# Mutating a nanobody against a plasmid stabilization protein

The target is a plasmid stabilization protein from Pseudomonadota: MSAVHWTDEALACLEELHAHIGSVDPAAAARMIERLLARTRQLPDHPLSGRTVPDYRRADLRELLERPYRIIYRVSPGQIEIITIKHYRQRLPHQPEALARSTDAN

The starting binder is a 121-residue nanobody (VHH): EVQLLESGGGLVQPGGSLRLSCAASGFLVLLYRMSWVRQAPGKGPEWVSGIGSIDDETYYADSVKGRFTISRDNSKNTLYLQMNSLRAEDTAVYYCARDPRPKQPDGVFYRGQGTLVTVSS

Computed backbone of the complex, before any changes:
Amino acid sequence: MSAVHWTDEALACLEELHAHIGSVDPAAAARMIERLLARTRQLPDHPLSGRTVPDYRRADLRELLERPYRIIYRVSPGQIEIITIKHYRQRLPHQPEALARSTDAN
Amino acid sequence: EVQLLESGGGLVQPGGSLRLSCAASGFLVLLYRMSWVRQAPGKGPEWVSGIGSIDDETYYADSVKGRFTISRDNSKNTLYLQMNSLRAEDTAVYYCARDPRPKQPDGVFYRGQGTLVTVSS
């Protein structure tokens, strides 16, 4: 059974989508948070249940779909890391190292 | 605007119990590491207990383990500290605090005005 960790980027994404949806419909925002959290609950027992992210050709980078969002996570021995949450319309960064970047380095 | 409002403090005899509450607004408690910190008269701040973001992982200072329980009610956006088997050395002002995330360059440590707990026979 693998432990699930949420990166700071993934937490910020949850807060941003909650604020965005909640500005119009607070109940819908709460439901969206619950759907996203519930979607990840299979991962401790089934870490490979998400498909590989097609953009990167990396077996350790996977996604779960919870319309309209992609939950992008990394699998390593005994650990699952929720890296980021992207809307279907958002472009992924060219390099996977930028998925969880929150700095303005470079 | 981020606000934290502690309540539930008071005067209690040794061996007694109190439950502290921290009503939060302007953010989701679920999404942050949250802590209780106390400050006794004439002393610096002392970390008491913490709860992780998203999960229910809880942490305690050795001085309170087995006597205090931190919890969170996400539907009320409220943090709690259940304090049992209180001792005179637990007398302090108790603050709830939102810990900064590690990647915030100017991370801000928010806390409320505190609630006074006095344990005296």

Residues are numbered sequentially along each chain, with no antibody numbering scheme. The site on the target is mostly helical. It presents acidic Asp8 and Glu15, the ring of His18, and hydrophobic Leu11, Leu14, Ile33 and Leu37, while a strand adds Trp6.

The nanobody meets this surface with its three binding loops, the CDRs. In CDR1, Leu28 rests on target His18, Leu31 lies against Leu14 and Glu15, and Tyr32 hydrogen-bonds to Glu15. In CDR2, Ile54 sits against target Trp6, Leu11 and Leu37. In CDR3, Arg101 contacts target Asp8, Leu11 and Glu15, and Lys103 makes a backbone hydrogen bond to Asp8.

All structures and binding changes here come from a computational model's assessment of each variant, not from measurement. Each round makes one mutation in the running best, which is at first the starting design.

## Round 1: F27Y

F27Y, in CDR1, leaves predicted binding essentially unchanged and is not kept. Phenylalanine only grazes target Glu15, and tyrosine does the same, so the added hydroxyl appears to find no useful partner.

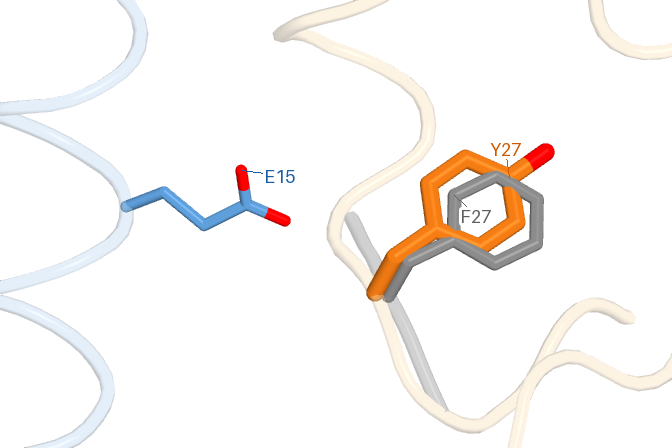
F27Y beside target Glu15, with the old side chain in gray, the new one in orange and target residues in blue. Throughout, dashed lines are the polar contacts of just the one model drawn; only those that persist from model to model count as bonds in the text.

## Round 2: R101M

R101M, in CDR3, is predicted to weaken binding greatly. Arg101 lies along target Asp8 and Leu11 and forms a salt bridge with Glu15, whereas the methionine variant cannot be placed reliably on the target. Methionine is long and flexible but uncharged, which suggests that hydrophobic packing alone is not enough here.

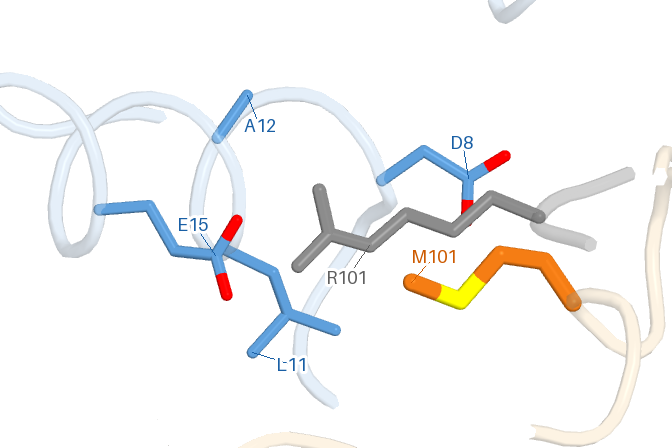
R101M with target Asp8, Leu11, Ala12 and Glu15.

## Round 3: R101Y

With R101Y, the nanobody is predicted to bind far worse, and its position on the target is again uncertain. Tyrosine can donate a hydrogen bond, but its rigid, neutral ring seems a poor substitute for arginine's charge pairing with target Glu15.

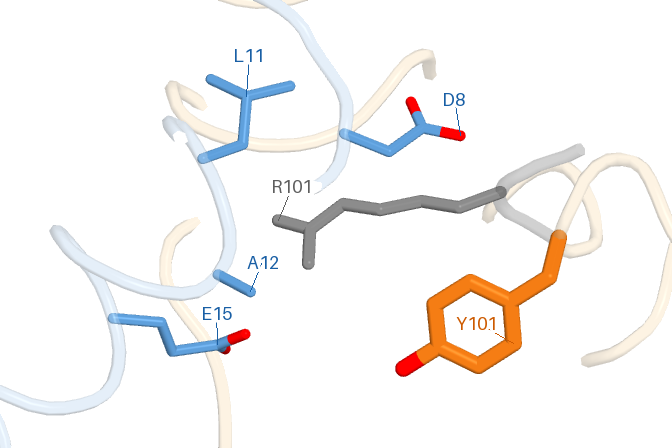
R101Y laid onto the earlier design's pose, with target Asp8, Leu11, Ala12 and Glu15.

## Round 4: L30D

Predicted binding is sharply reduced by L30D in CDR1. Leu30 lightly touches target Ile33 and Leu37, while the aspartate variant gives no dependable binding arrangement. A likely reason is the cost of drawing a charged group out of water and toward hydrophobic side chains.

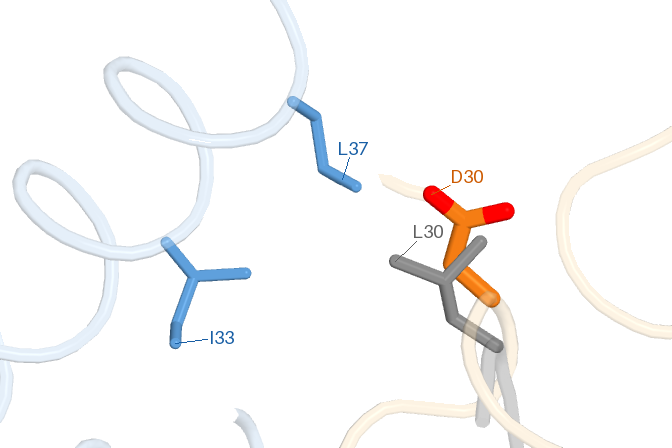
L30D with target Ile33 and Leu37.

## Round 5: P102G

P102G, in CDR3, improves predicted binding and becomes the running best. Both proline and glycine make only glancing contact with target Asp8, and binder Lys103 stops packing against that residue, so the contacts do not explain the gain. Replacing the most constrained residue with the most flexible may let the loop settle more comfortably.

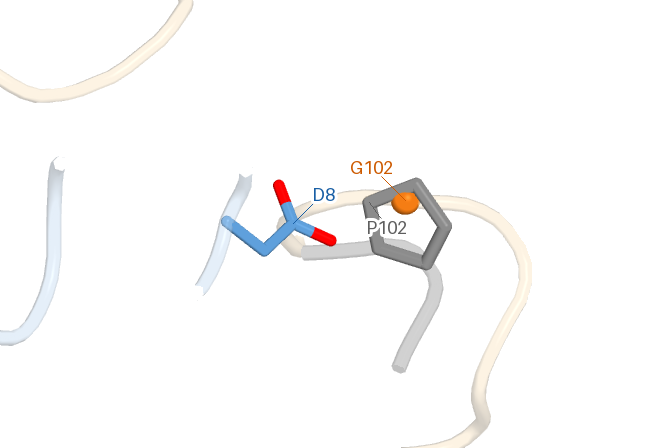
P102G beside target Asp8.

## Round 6: L28I

L28I, in CDR1, is predicted to weaken binding. Leucine rests on target His18, and isoleucine keeps that contact while adding one with Glu15. Touching more residues need not mean fitting better: isoleucine branches closer to the backbone, a shape that may suit this spot less well.

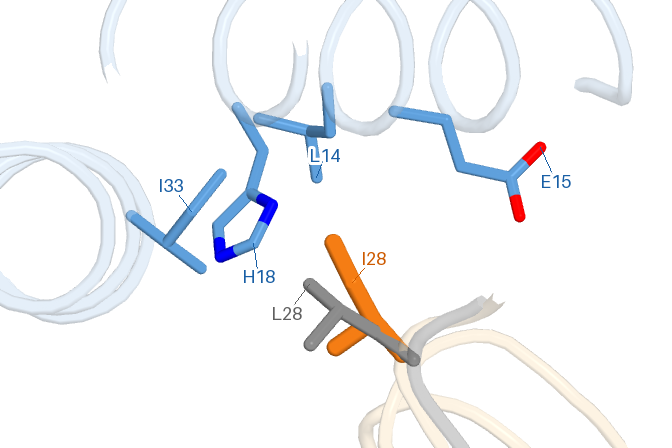
L28I with target Leu14, Glu15, His18 and Ile33.

## Round 7: R101E

R101E greatly reduces predicted binding. In place of arginine's salt bridge and packing, there is no trustworthy complex to inspect. Reversing the charge would put a carboxylate near target Asp8 and Glu15, which probably repel it.

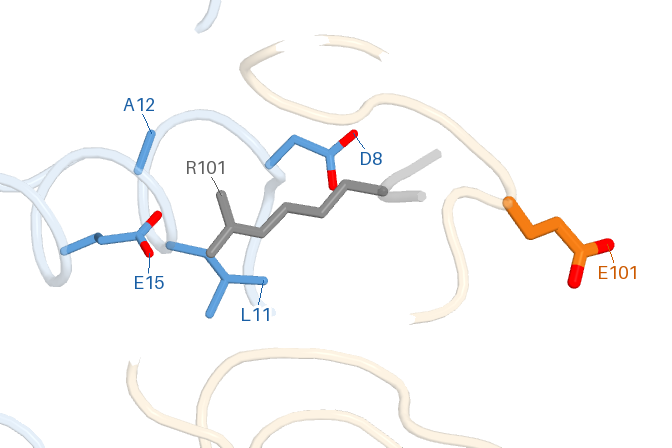
R101E superimposed on the earlier design's pose, with target Asp8, Leu11, Ala12 and Glu15.

## Round 8: L30T

The L30T variant is predicted to bind worse. Threonine keeps leucine's faint contact with target Leu37 but no longer reaches Ile33. Binder Leu28 now packs against that isoleucine, and Arg101 loses its packing against target Asp8. A shorter, more polar side chain here seems to disturb contacts beyond its own.

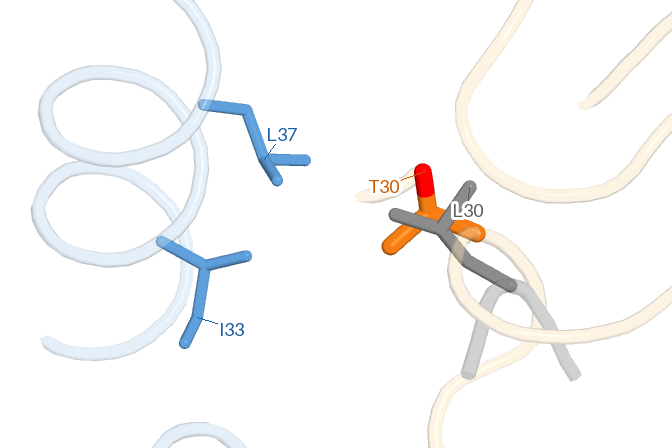
L30T with target Ile33 and Leu37.

## Round 9: S53P

S53P, in CDR2, is predicted to strengthen binding and joins P102G in the running best. Serine only brushes target Leu11, whereas proline packs against it. The compact, nonpolar ring plausibly matches leucine better than a hydroxyl does, and it may also steady the loop carrying binder Ile54.

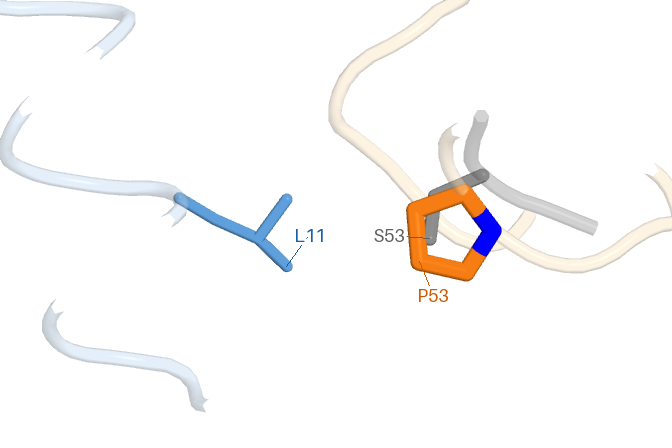
S53P beside target Leu11.

## Round 10: R101Q

Predicted binding falls steeply with R101Q. Glutamine holds none of arginine's contacts with target Asp8, Leu11 and Glu15. The backbone hydrogen bond that binder Gly102 makes to Asp8 in the running best also disappears. A neutral amide apparently cannot stand in for the longer, charged side chain.

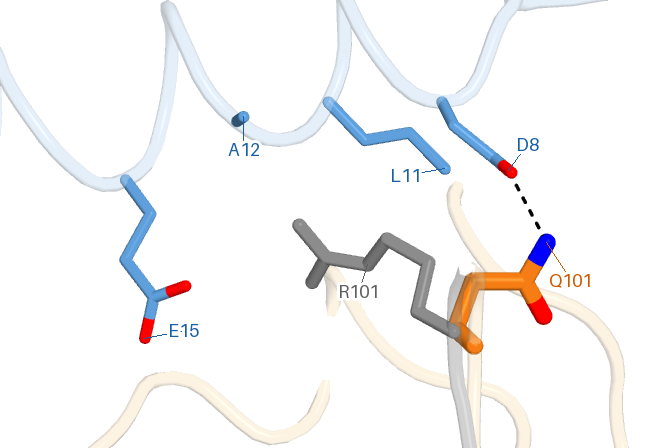
R101Q with target Asp8, Leu11, Ala12 and Glu15.

## Round 11: P53W

P53W is predicted to make binding much weaker. Proline fits against target Leu11, but with tryptophan the nanobody has no well-defined placement. Since even small serine fares better, the bulky indole ring probably lacks room.

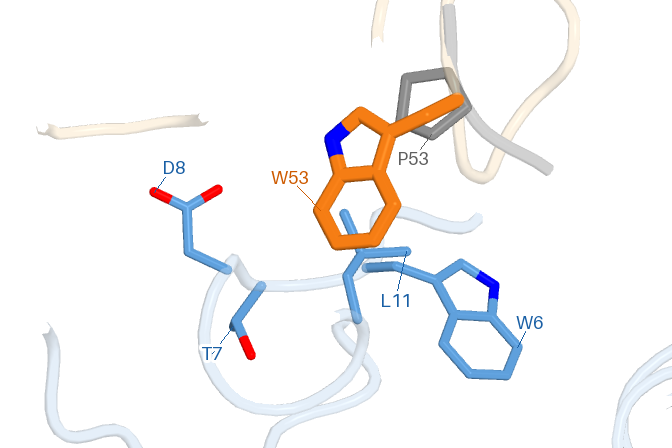
P53W laid onto the earlier design's pose, with target Trp6, Thr7, Asp8 and Leu11.

## Round 12: F27P

F27P reduces predicted binding. Proline skims target Glu15 just as phenylalanine does, and binder Leu28 gains packing against target Ile33. With no direct contact lost, the cause may lie in the shape of CDR1, which loses an aromatic ring and gains a backbone constraint.

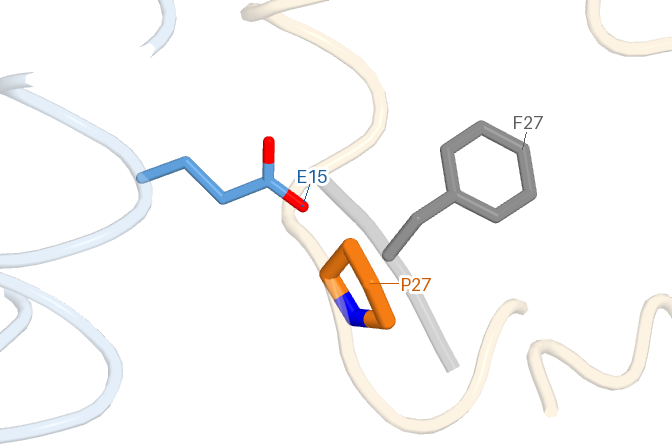
F27P beside target Glu15.

## Round 13: L30V

L30V is predicted to weaken binding. Valine stays just within reach of target Leu37 but loses leucine's light contact with Ile33, against which binder Leu28 now packs. The hydrogen bond from binder Gly102 to target Asp8 is lost too. Valine is nonpolar yet behaves much like threonine, suggesting that leucine's length and shape matter as well as its hydrophobicity.

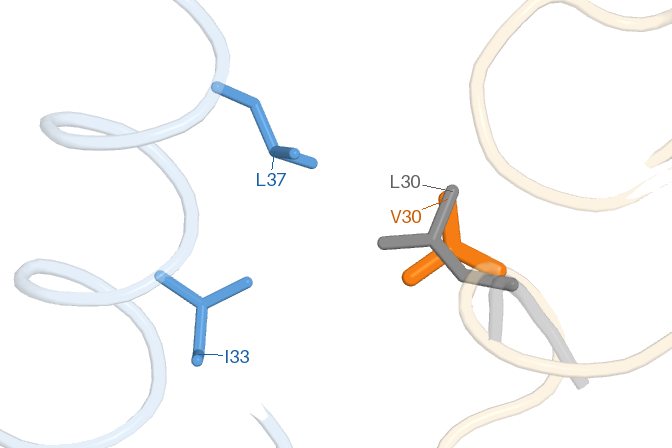
L30V with target Ile33 and Leu37.

## Round 14: Q104K

Predicted binding stays about the same with Q104K in CDR3, so the running best keeps glutamine. Binder Gln104 has no persistent contact with the target, and lysine only just reaches target Thr103. So marginal a contact seems to add little.

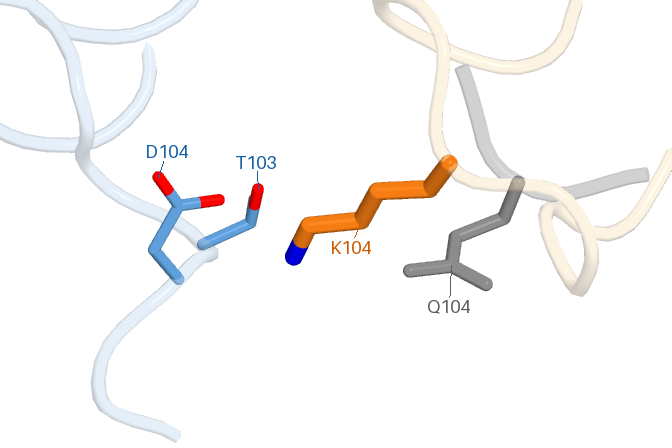
Binder mutation Q104K with target Thr103 and Asp104.

## Round 15: L28S

The nanobody carrying L28S is predicted to bind far worse. Serine still contacts target His18, but binder Ile54 loses its packing against target Leu37, and Gly102 its hydrogen bond to Asp8. Leucine's larger nonpolar surface may help seat the whole nanobody, which would explain losses in the other two loops.

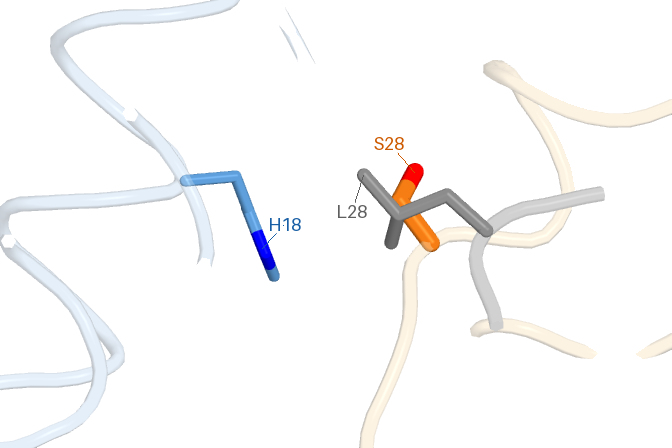
L28S beside target His18.

## Round 16: R101S

R101S causes a large drop in predicted binding. Serine makes no lasting contact where arginine engages target Asp8, Leu11 and Glu15. The nanobody shifts on the target, and its Gly102 loses the hydrogen bond to Asp8. Serine presumably lacks both the reach and the charge for this position.

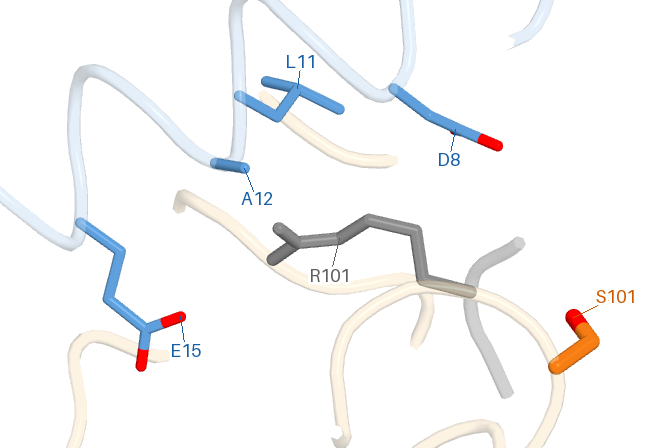
R101S with target Asp8, Leu11, Ala12 and Glu15.

## Round 17: L31F

L31F, in CDR1, makes no appreciable difference to predicted binding and is not carried forward. Leucine lies against target Leu14 and Glu15, and phenylalanine extends this to His18 and Ile33. There appears to be room for the ring, though the wider contact brings no predicted benefit.

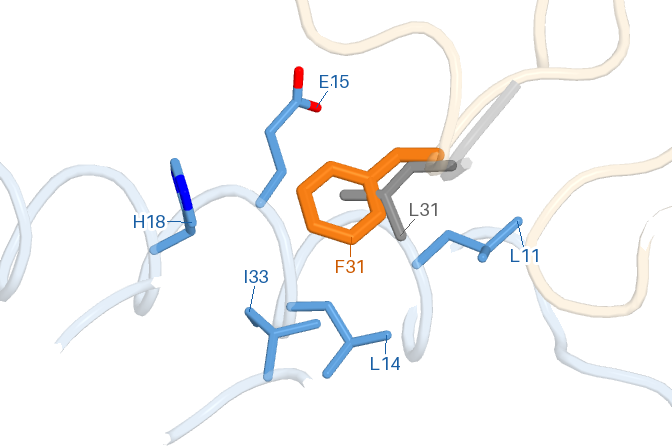
L31F with target Leu11, Leu14, Glu15, His18 and Ile33.

## Round 18: R101N

R101N is predicted to weaken binding severely. Asparagine forms no stable contact, giving up the salt bridge to target Glu15 and the packing against Asp8 and Leu11. As with glutamine, hydrogen-bonding ability alone appears insufficient.

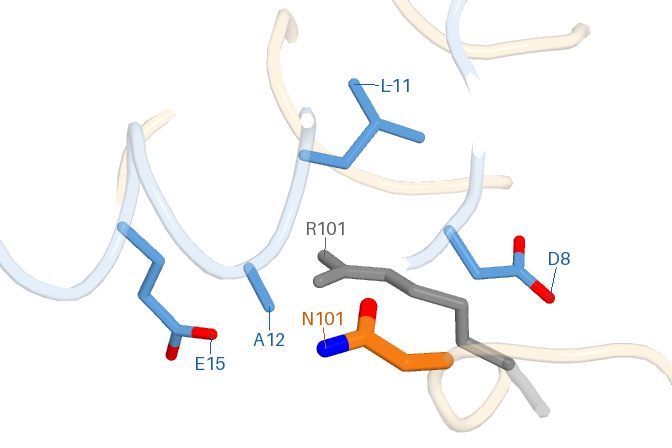
R101N with target Asp8, Leu11, Ala12 and Glu15.

## Round 19: D99H

Predicted binding is improved by D99H in CDR3, and the mutation is kept. Neither aspartate nor histidine is in consistent contact with the target, so direct contacts offer no explanation. Removing a negative charge might ease the approach to an acidic site, or change how the loop presents binder Arg101.

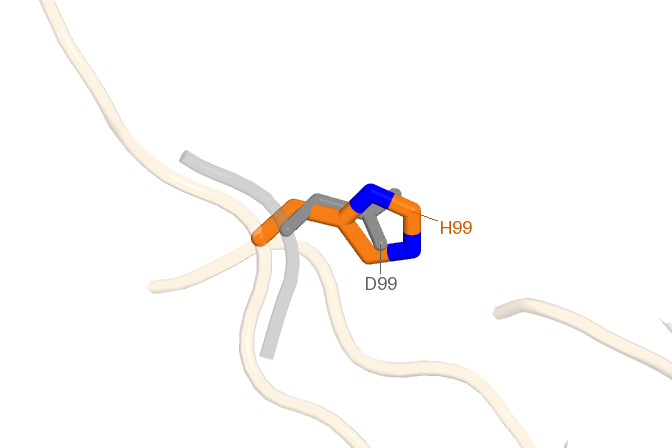
D99H, with no target residue close enough to be drawn.

## The final design

The overall best design combines S53P, D99H and P102G: EVQLLESGGGLVQPGGSLRLSCAASGFLVLLYRMSWVRQAPGKGPEWVSGIGPIDDETYYADSVKGRFTISRDNSKNTLYLQMNSLRAEDTAVYYCARHPRGKQPDGVFYRGQGTLVTVSS

It is predicted to bind far better than the starting nanobody, and its interface is modelled with confidence.

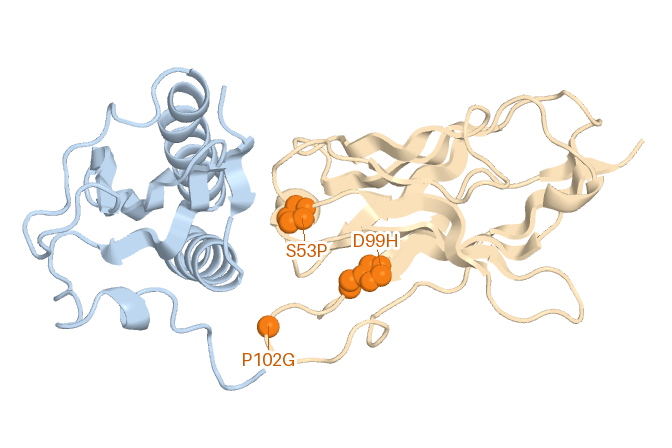
The whole final complex, with the target in pale blue, the binder in pale orange and the side chains changed by S53P, D99H and P102G as orange spheres.

## What this target wants from a binder

The predictions most clearly favor arginine at binder position 101, where it pairs with target Glu15 and packs along Asp8 and Leu11. Every replacement tried, whether nonpolar, aromatic, polar or acidic, fares far worse. Nearby, they favor glycine at 102, whose backbone bonds to target Asp8 in the final design, and histidine over aspartate at 99.

In CDR1, they favor leucine at 28, against target His18, and at 30, near Ile33 and Leu37. Binder position 31 accepts leucine or phenylalanine, and 27 accepts phenylalanine or tyrosine. In CDR2, compact proline at 53 suits target Leu11. Binder Tyr32 and Ile54 also form part of the interface, although no round tests alternatives to them.

The changes to avoid, by these predictions, are removing the positive charge at 101, shortening the leucines at 28 and 30 or moving their branch point, placing an acid at 30, and introducing tryptophan at 53 or proline at 27. Overall, the predictions favor a well-placed positive charge supported by nonpolar side chains of matching size and shape.